Interviewer: We're looking at one face of an Immunity protein 63 domain-containing protein from Bacteroidota. The binder covers a patch of helices and loops where a crowd of arginines surrounds a few greasy side chains. Here are the two starting sequences.
Target: MSQDLLLRGDYDPIFEPYPIKVPDIQSGDTYYFSTESGLHYQVRFGKKRDNYLGNIINFSVLNEEFEDEYSETNRGEIFRIISTIIEIIRIYHEHHVHSDTYEFTGEFKETRDTQTASIRSRLYYRYAIRYLNEGWEPLLEGNKVIIRKLKS
Starting binder: EEESEENEEDVILLKDIAEFLEEMAKENGEENDEKVRKVLKRIYVAIDFLKNNGFSGDERDEVVDYILDKIDFLEDYLRERR

Folding the sequences together gives this model.
């Protein structure tokens, strides 16, 4: 049985991921990284209620006191953030090889209309199309990105 | 009104991305490359088009996808020439 790698072997991100703090336990579900603009991200994997092989990924910004004073210095961080999130999912999958689904949105705020895809969700979807291994398919349903393992 | 605020946020993000790619081209010494200049101009014109028109539904999706297609192209083009 092929345990397909999540990413293609020729995956070569042009935008270097930020340093990732991985869980203390390899099977852990919580990851952290910080951006150049001072945002502290938490990325947490949770199991889907109706599919224990499925995962929901939650992105959170931990510094609630953080204001938009750094918005002018955020140029291009979206690409490094995407590369970092992709690397986190790859690492998680190495330790959870039977997972068959990863679902998330591109936003960490709940005020966005969930029926239409945001720019961030569209970017994640486009990157998934480019770099997912052949055994995986990306879907964009409203503002939700779904990465699903194909059955063989 | 809420859609207007989301549109402004999207335009700001797209412009930030375009400016980043332009800076990347300068760092590569490619700012005067004909393809780079043409594609960047198309991106900025389309962002202004999105900003200045009240697109919604499928029309908005077409303009946004056009912009993202050009961004994808430029990213790949600059990567291969770095």
């Amino acid at each position: 049985m092929s345990q397909d790698l999540l990413l293609r072997g020729d995956y070569d991100p042009i935008f270097e991921p930020y340093p990732i703090k991985v869980p203390d336990i390899q099977s852990g579900d919580t990851y952290y990284f910080s951006t150049e603009s001072g945002l502290h991200y938490q990325v947490r994997f949770g199991k889907k209620r109706d599919n224990y092989l499925g995962n929901i990924i939650n992105f959170s910004v931990l510094n609630e006191e953080f204001e938009d004073e750094y918005s002018e210095t955020n140029r291009g961080e979206i690409f490094r953030i995407i590369s970092t999130i992709i690397e986190i999912i790859r690492i998680y999958h190495e330790h959870h090889v039977h997972s068959d689904t990863y679902e998330f949105t591109g936003e960490f705020k709940e005020t966005r209309d969930t029926q239409t895809a945001s720019i961030r969700s569209r970017l994640y979807y486009r990157y998934a199309i480019r770099y997912l291994n052949e055994g995986w398919e990306p879907l964009l349903e409203g503002n939700k990105v779904i990465i699903r393992k194909l059955k063989s | 009104e809420e859609e207007s605020e989301e549109n402004e946020e999207d335009v700001i993000l797209l412009k930030d991305i375009a400016e980043f790619l332009e800076e990347m081209a300068k760092e590569n010494g490619e700012e005067n490359d004909e393809k780079v200049r043409k594609v960047l101009k198309r991106i900025y014109v389309a962002i202004d088009f999105l900003k200045n028109n009240g697109f919604s539904g499928d029309e908005r999706d077409e303009v946004v996808d056009y912009i993202l297609d050009k961004i994808d192209f430029l990213e790949d083009y600059l990567r291969e020439r770095r």

Interviewer: How does the starting binder sit on that patch?

Designer: It uses its first and third helices. On the first, Asp10 pairs with the target's Arg112 and Glu19 with its Arg75, while Leu13, Leu14, Ile17 and Phe20 cover oily ground around the target's Phe15, Ile78, Phe79 and Ile119. On the third, a row of acids, from Asp61 to Asp76, faces the target's Arg122, Arg126 and Arg130. All of this is modelled: structures and binding outcomes alike are computed, not measured, and experiments could disagree.

Interviewer: The first candidate carries one mutation near the end of the binder's third helix, Arg79 to His. With Arg79 to His, is binding to the target predicted to tighten or loosen?

Designer: Tighten, by the look of the prediction, so this candidate becomes the current lead. Arg79 rests against the target's Ile14 but sits close to Arg130, another positive charge. His79 keeps the Ile14 contact, and the clash of charges is gone. Easing that repulsion probably explains the gain.

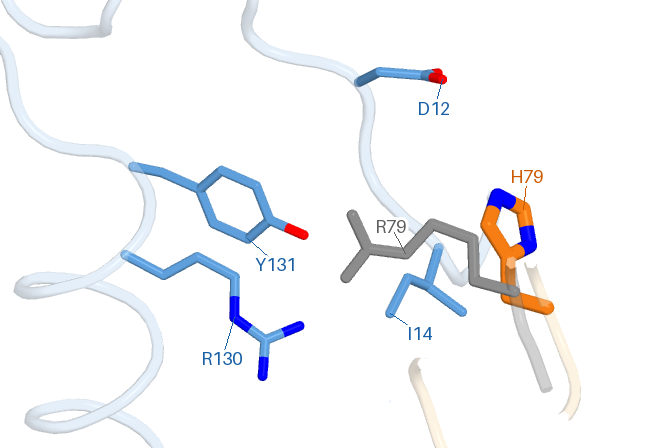
Arg79 to His, with the old side chain in gray, the new one in orange and the target's Ile14 and Arg130 among the residues in blue. These views use one predicted model apiece and draw its polar contacts as dashes; the text goes by what most predictions agree on, which may be fewer bonds.

Interviewer: The next candidate combines Asp16 to Asn and Glu19 to Ile on the first helix with Asp65 to Asn on the third. Does this variant hold on to the target more tightly in the predictions?

Designer: Seemingly yes, and it becomes the current lead. Asp16 only grazes the target's Glu72 and Arg75, whereas Asn16 hydrogen-bonds to Arg75 and packs against it. Ile19 swaps a salt bridge with Arg75 for packing on the same residue. Asn65 gives up salt bridges with Arg122 and Arg126 and keeps a hydrogen bond to Arg126. With charge pairs lost, the contacts don't fully explain the gain, and the three mutations can't be separated.

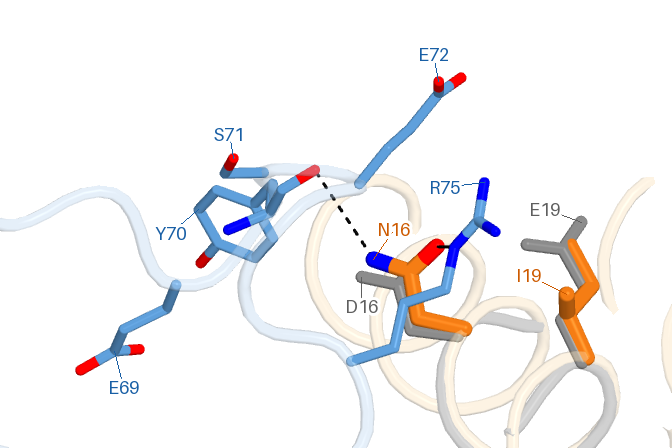
Asp16 to Asn and Glu19 to Ile, shown beside the target's Tyr70, Glu72 and Arg75.

Interviewer: Now Glu23 to Thr, on the first helix, together with Asp61 to Val, on the third. What do they do to predicted binding?

Designer: They weaken it, so the current lead stays. Glu23 forms a salt bridge with the target's Arg75, and Thr23 has no steady contact. Asp61 pairs with Arg122, while Val61 can only pack on it. Losing two opposite-charge pairs is a likely reason, though the candidate can't say which loss matters more.

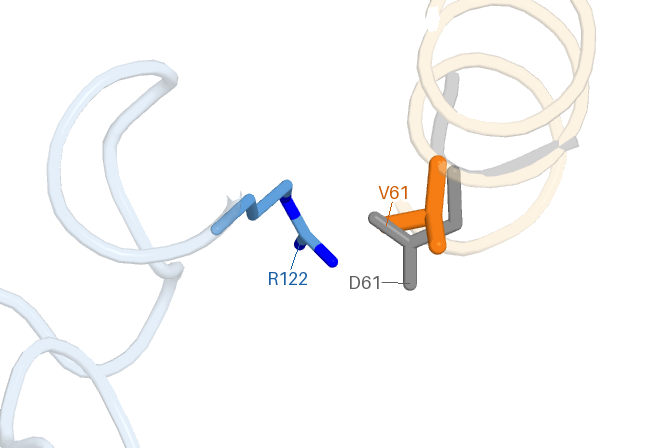
Asp61 to Val, shown against the target's Arg122.

Interviewer: Next come Glu6 to Asn, early in the first helix, and Asp69 to Gln, in the middle of the third. Do they improve predicted binding to the target?

Designer: No, they make it much worse, and the current lead is kept. Asn6 still packs on the target's Arg112 and hydrogen-bonds to it, but loses Glu6's hydrogen bond to the backbone of Asp113. Gln69 merely brushes Arg126, where Asp69 makes a salt bridge. Both changes remove a negative charge near an arginine, which may well hurt, but their shares are unknown.

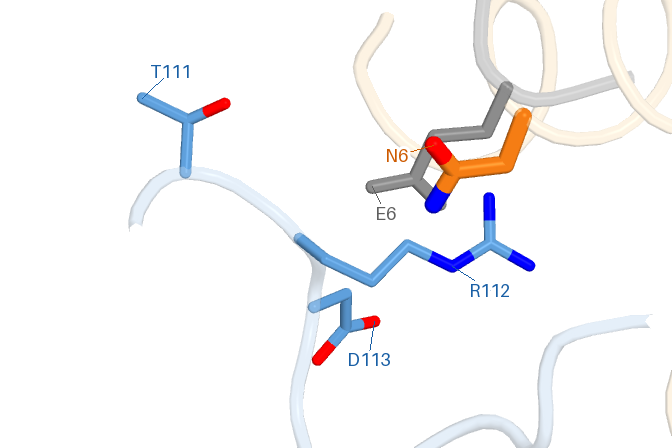
Glu6 to Asn, with the target's Thr111, Arg112 and Asp113.

Interviewer: Take position 6 alone, then. If the binder carried Glu6 to Asp, would its predicted binding to the target get stronger?

Designer: No, it would stay about the same, so the current lead doesn't change. Asp6 still packs on the target's Arg112 and now forms a salt bridge with it, in place of the hydrogen bond to Asp113's backbone. The shorter side chain keeps its negative charge, which probably explains why so little changes.

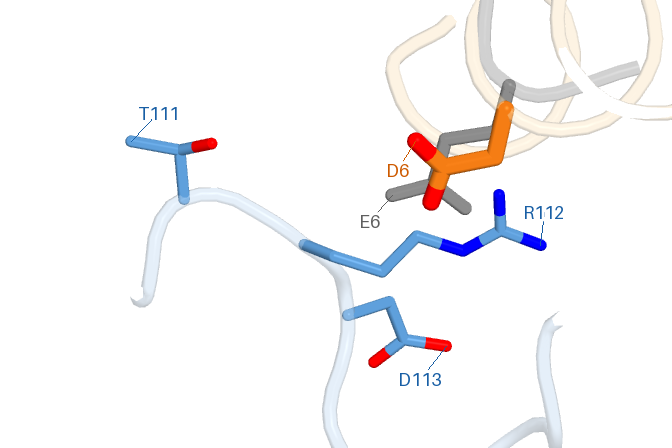
Glu6 to Asp, near the target's Arg112 and Asp113.

Interviewer: The following candidate has Asn16 to Phe on the first helix, plus Asn65 to Trp and Asp76 to Val on the third. With these, is binding predicted to tighten or loosen?

Designer: Seemingly neither, and the current lead remains. Phe16 leaves the target's Arg75 and packs on Tyr70 instead. Trp65 trades a hydrogen bond to Arg126 for broad packing on Arg122, Tyr125, Arg126 and Leu140. Val76 loses Asp76's salt bridge with Arg130. Added packing may be offsetting lost polar contacts, but that is only a reading of the combination.

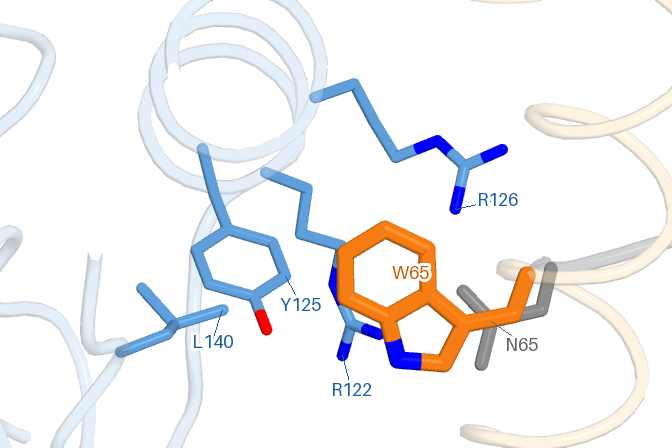
Asn65 to Trp, surrounded by the target's Arg122, Tyr125, Arg126 and Leu140.

Interviewer: Now Asp10 to Ser and Leu14 to Trp on the first helix, with Leu68 to Glu on the third. Does this variant hold on to the target more tightly in the predictions?

Designer: Seemingly not; its grip loosens badly, and the current lead stands. The model can't place this variant on the target with confidence, so its new contacts can't be read. In the lead, Asp10 pairs with the target's Arg112, Leu14 packs on Ile119, and Leu68 lies over Arg122 and Arg126. Ser10 gives up a charge that suits Arg112, a plausible part of the trouble, but the mutations aren't separated.

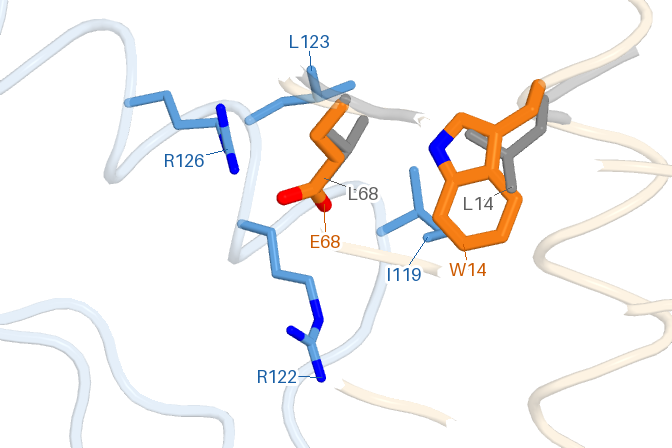
Leu14 to Trp and Leu68 to Glu, laid onto the earlier design's pose beside the target's Ile119, Arg122 and Arg126.

Interviewer: Two mutations on the third helix come next, Asp72 to Glu and Glu75 to Ile. What do they do to predicted binding?

Designer: They strengthen it, and this candidate becomes the current lead. Glu72 keeps a salt bridge with the target's Arg126 and packs on it, though Asp72's link to Arg130 goes. Glu75 touches Phe15 and Phe79 and hydrogen-bonds to Tyr127; Ile75 drops that bond and packs on Ile14, Phe15 and Phe79. An oily side chain probably suits that oily pocket better, though the pair can't be split here.

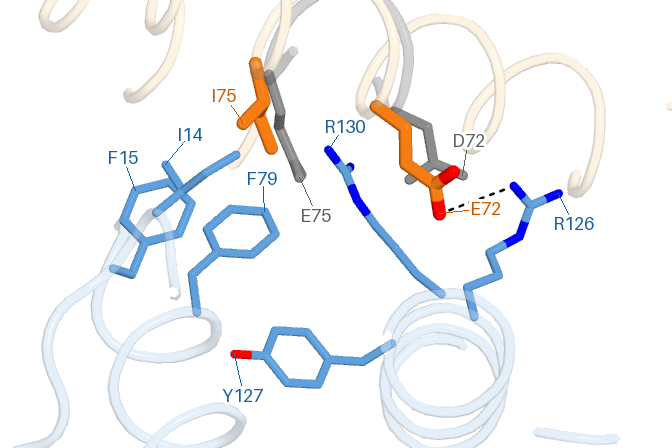
Asp72 to Glu and Glu75 to Ile, with the target's Ile14, Phe15, Phe79 and Arg126.

Interviewer: The next candidate has Leu14 to Met on the first helix, and Asp69 to Tyr and Ile75 to Val on the third. Do they improve predicted binding to the target?

Designer: No, they make it worse, and the current lead is retained. Met14 still packs on the target's Ile119, and Val75 still touches Ile14, Phe15 and Phe79. The clearest loss is at position 69, where Tyr only skims Arg126 instead of forming Asp69's salt bridge. That missing charge pair is a reasonable suspect, not a proven one.

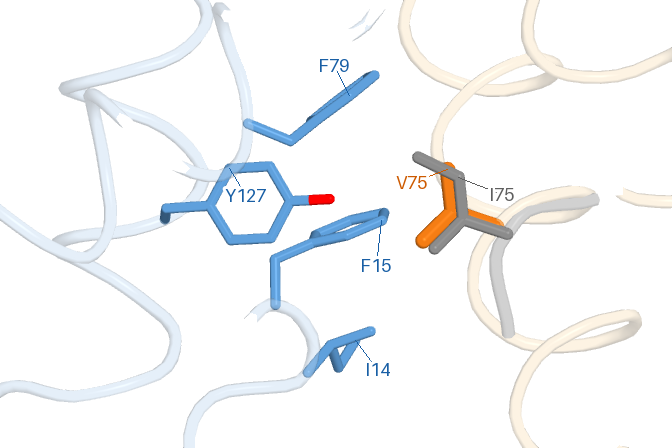
Ile75 to Val, shown with the target's Ile14, Phe15 and Phe79.

Interviewer: Glu6 to Asp returns, now with Ile12 to Lys and Leu13 to Asp, all on the first helix. If the binder carried them, would its predicted binding to the target get stronger?

Designer: No, it would stay about the same, leaving the current lead in place. Asp6 still packs on the target's Arg112, but now lies near the like charge of Asp113. Lys12 loses Ile12's packing on Tyr70. Asp13 still packs on Ile119 and adds a salt bridge with Arg120, which may help balance those losses.

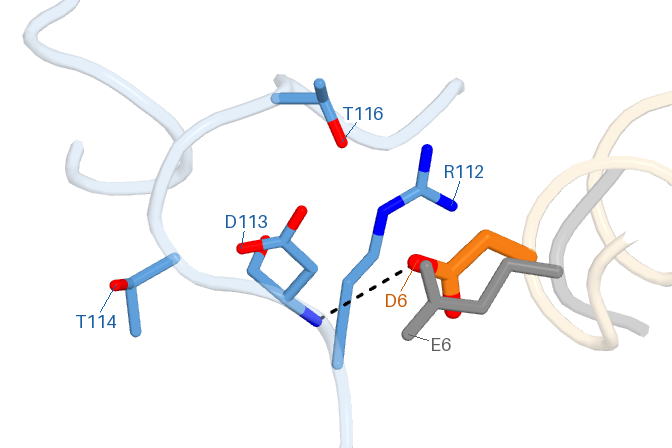
Glu6 to Asp, shown with the target's Arg112 and Asp113.

Interviewer: Now two larger aromatics, Ile12 to Phe on the first helix and Leu68 to Trp on the third. With these, is binding predicted to tighten or loosen?

Designer: Loosen, and by a lot, so the current lead holds its place. Phe12 packs on the target's Tyr70 just as Ile12 does. Trp68 reaches more residues than Leu68, adding Phe79, Ile119 and Leu123 to Arg122 and Arg126. More contact would suggest a gain, so the contacts don't explain this result. Trp's bulk may strain the fit, but that is a guess.

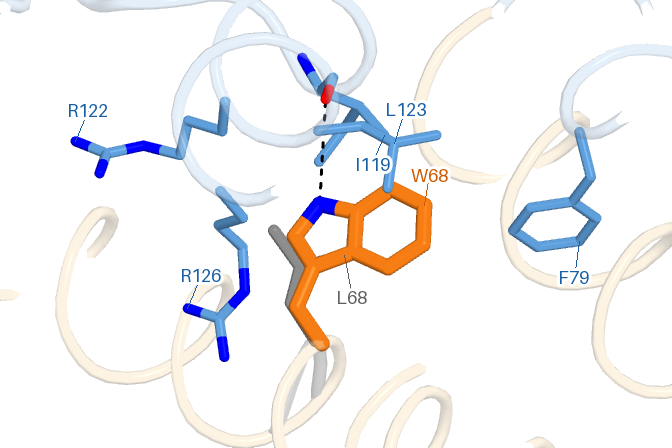
Leu68 to Trp, among the target's Phe79, Ile119, Arg122, Leu123 and Arg126.

Interviewer: Glu2 to Tyr and Glu9 to Arg both sit early in the first helix. Does this variant hold on to the target more tightly in the predictions?

Designer: Seemingly not; its grip stays similar, and the current lead is unchanged. Glu2 is only marginally in touch with the target's Asp113. Tyr2 packs on Thr111 and Arg112 and hydrogen-bonds to the backbone of Thr111, Arg112 and Asp113. Arg9 makes only fleeting contact with Glu69, where Glu9 has nothing steady. The contacts don't show why Tyr2's additions bring no predicted gain.

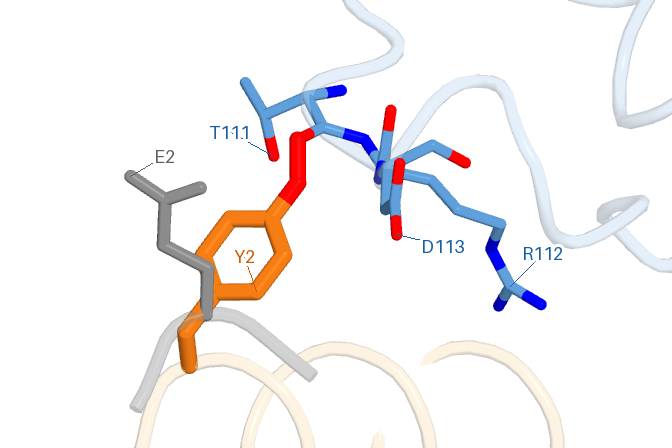
Glu2 to Tyr, with the target's Thr111, Arg112 and Asp113.

Interviewer: Next are Asp10 to Leu on the first helix, and Leu68 to Val and Asp76 to Pro on the third. What do they do to predicted binding?

Designer: They weaken it greatly, so the current lead carries on. Again the model finds no trustworthy placement, which leaves the new contacts unreadable. The lead's Asp10 pairs with the target's Arg112, and Asp76 with Arg130; neither Leu nor Pro carries a charge to replace those pairs. Pro also tends to disrupt helices, so several causes are possible.

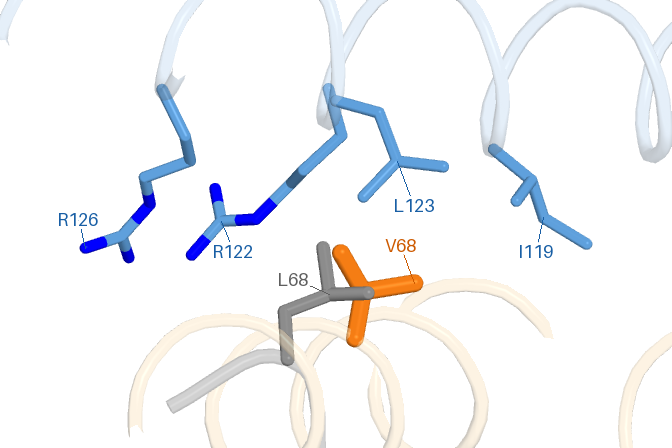
Leu68 to Val, beside the target's Ile119, Arg122, Leu123 and Arg126.

Interviewer: Then Glu9 to Tyr on the first helix, with Glu72 to Gln on the third. Do they improve predicted binding to the target?

Designer: No, they're roughly neutral, and the current lead stays put. Tyr9 gains packing on the target's Tyr70, where Glu9 has no steady partner. Gln72 replaces Glu72's salt bridge with a hydrogen bond to Arg126. The new aromatic contact may make up for the lost charge.

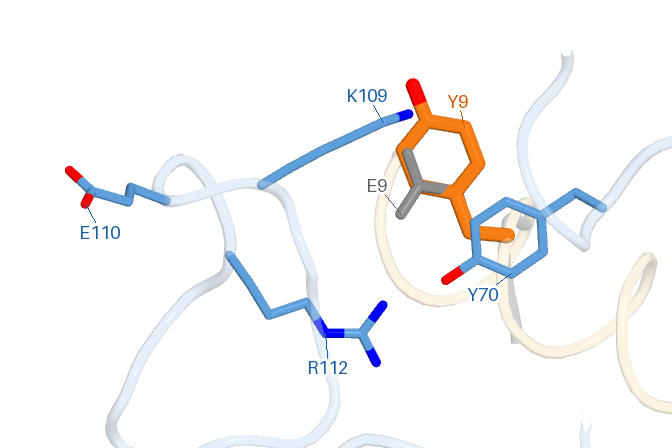
Glu9 to Tyr, shown near the target's Tyr70.

Interviewer: Now Ile17 to Phe, midway along the first helix, and Asp69 to Leu on the third. If the binder carried both, would its predicted binding to the target get stronger?

Designer: No, it would weaken sharply instead, and the current lead survives. Phe17 keeps Ile17's packing on the target's Ile78 and Phe79 and adds Ile119 and Leu123. Leu69 packs on Arg126 but can't form Asp69's salt bridge. That lost charge pair probably contributes, though Phe17's larger size could also matter.

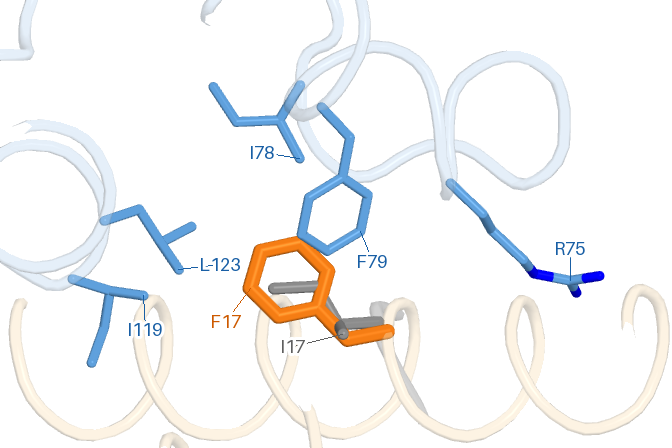
Ile17 to Phe, with the target's Ile78, Phe79, Ile119 and Leu123.

Interviewer: One mutation alone this time, Ile75 to Thr on the third helix. With it, is binding predicted to tighten or loosen?

Designer: Loosen, by the look of the prediction, so the current lead is kept. Thr75 still packs on the target's Ile14 and Phe15 but loses Phe79. Thr is smaller and more polar than Ile, so it likely fills this oily pocket less well. With no other mutation present, the drop belongs to this change.

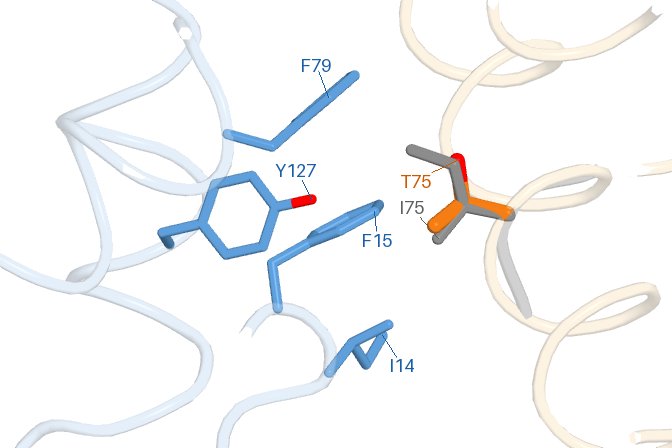
Ile75 to Thr, facing the target's Ile14, Phe15 and Phe79.

Interviewer: And Glu6 to Tyr and Leu13 to Glu on the first helix, with Lys70 to Gln on the third? Does this variant hold on to the target more tightly in the predictions?

Designer: Seemingly not; its grip stays similar, and the current lead isn't replaced. Tyr6 loses the salt bridge with the target's Arg112 but packs on Arg112 and Asp113 and hydrogen-bonds to Asp113's backbone. Glu13 keeps the packing on Ile119 and gains a salt bridge with Arg120. Position 70 has no steady contact either way. The new salt bridge may offset the lost one.

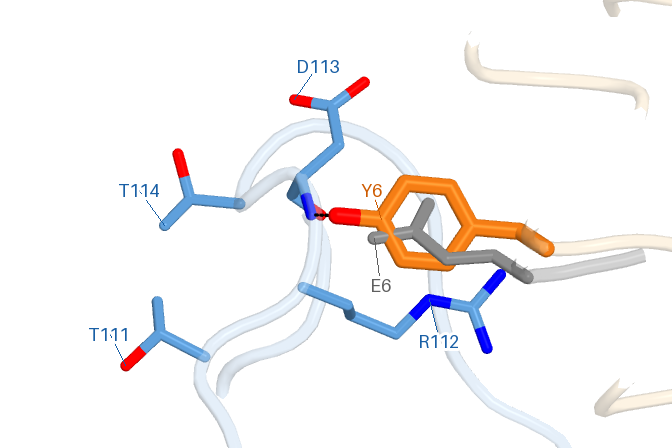
Glu6 to Tyr, with the target's Arg112 and Asp113.

Interviewer: Which design finishes as the overall best?

Designer: The one that brought in Glu72 and Ile75, which also carries Asn16, Ile19, Asn65 and His79. It is predicted to bind far better than the starting binder.
Final binder: EEESEENEEDVILLKNIAIFLEEMAKENGEENDEKVRKVLKRIYVAIDFLKNNGFSGDERDEVVNYILDKIEFLIDYLHERR

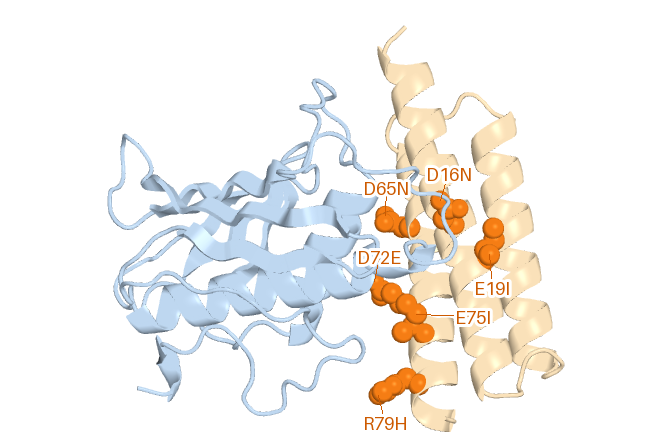
The whole final complex, with the target in pale blue, the binder in pale orange and the side chains that differ from the start as orange spheres.

Interviewer: So what does this target want from a binder?

Designer: The predictions favor acids facing the arginines and oily side chains over the greasy patches. On the third helix, Asp69 opposite the target's Arg126 looks important: Gln, Tyr and Leu there all come with losses, though always alongside other mutations. Asp61 opposite Arg122 and Asp10 opposite Arg112 look worth keeping on similar, equally shared evidence.

Position 75 calls for an oily side chain of Ile's size against Ile14, Phe15 and Phe79, and Thr is the clearest thing to avoid. Leu68 also seems best left alone, since Glu, Trp and Val all appear in much weaker candidates, again never by themselves. At position 79, an arginine near the target's Arg130 is better replaced by His.

Other positions look more forgiving. Position 6 accepts Asp on its own, and Tyr in a neutral combination. Position 13 takes Asp or Glu in neutral combinations, where either can pair with Arg120. Extra contact isn't a reliable guide either: Trp68 and Phe17 both touch more of the target, yet arrive in candidates predicted to bind far worse.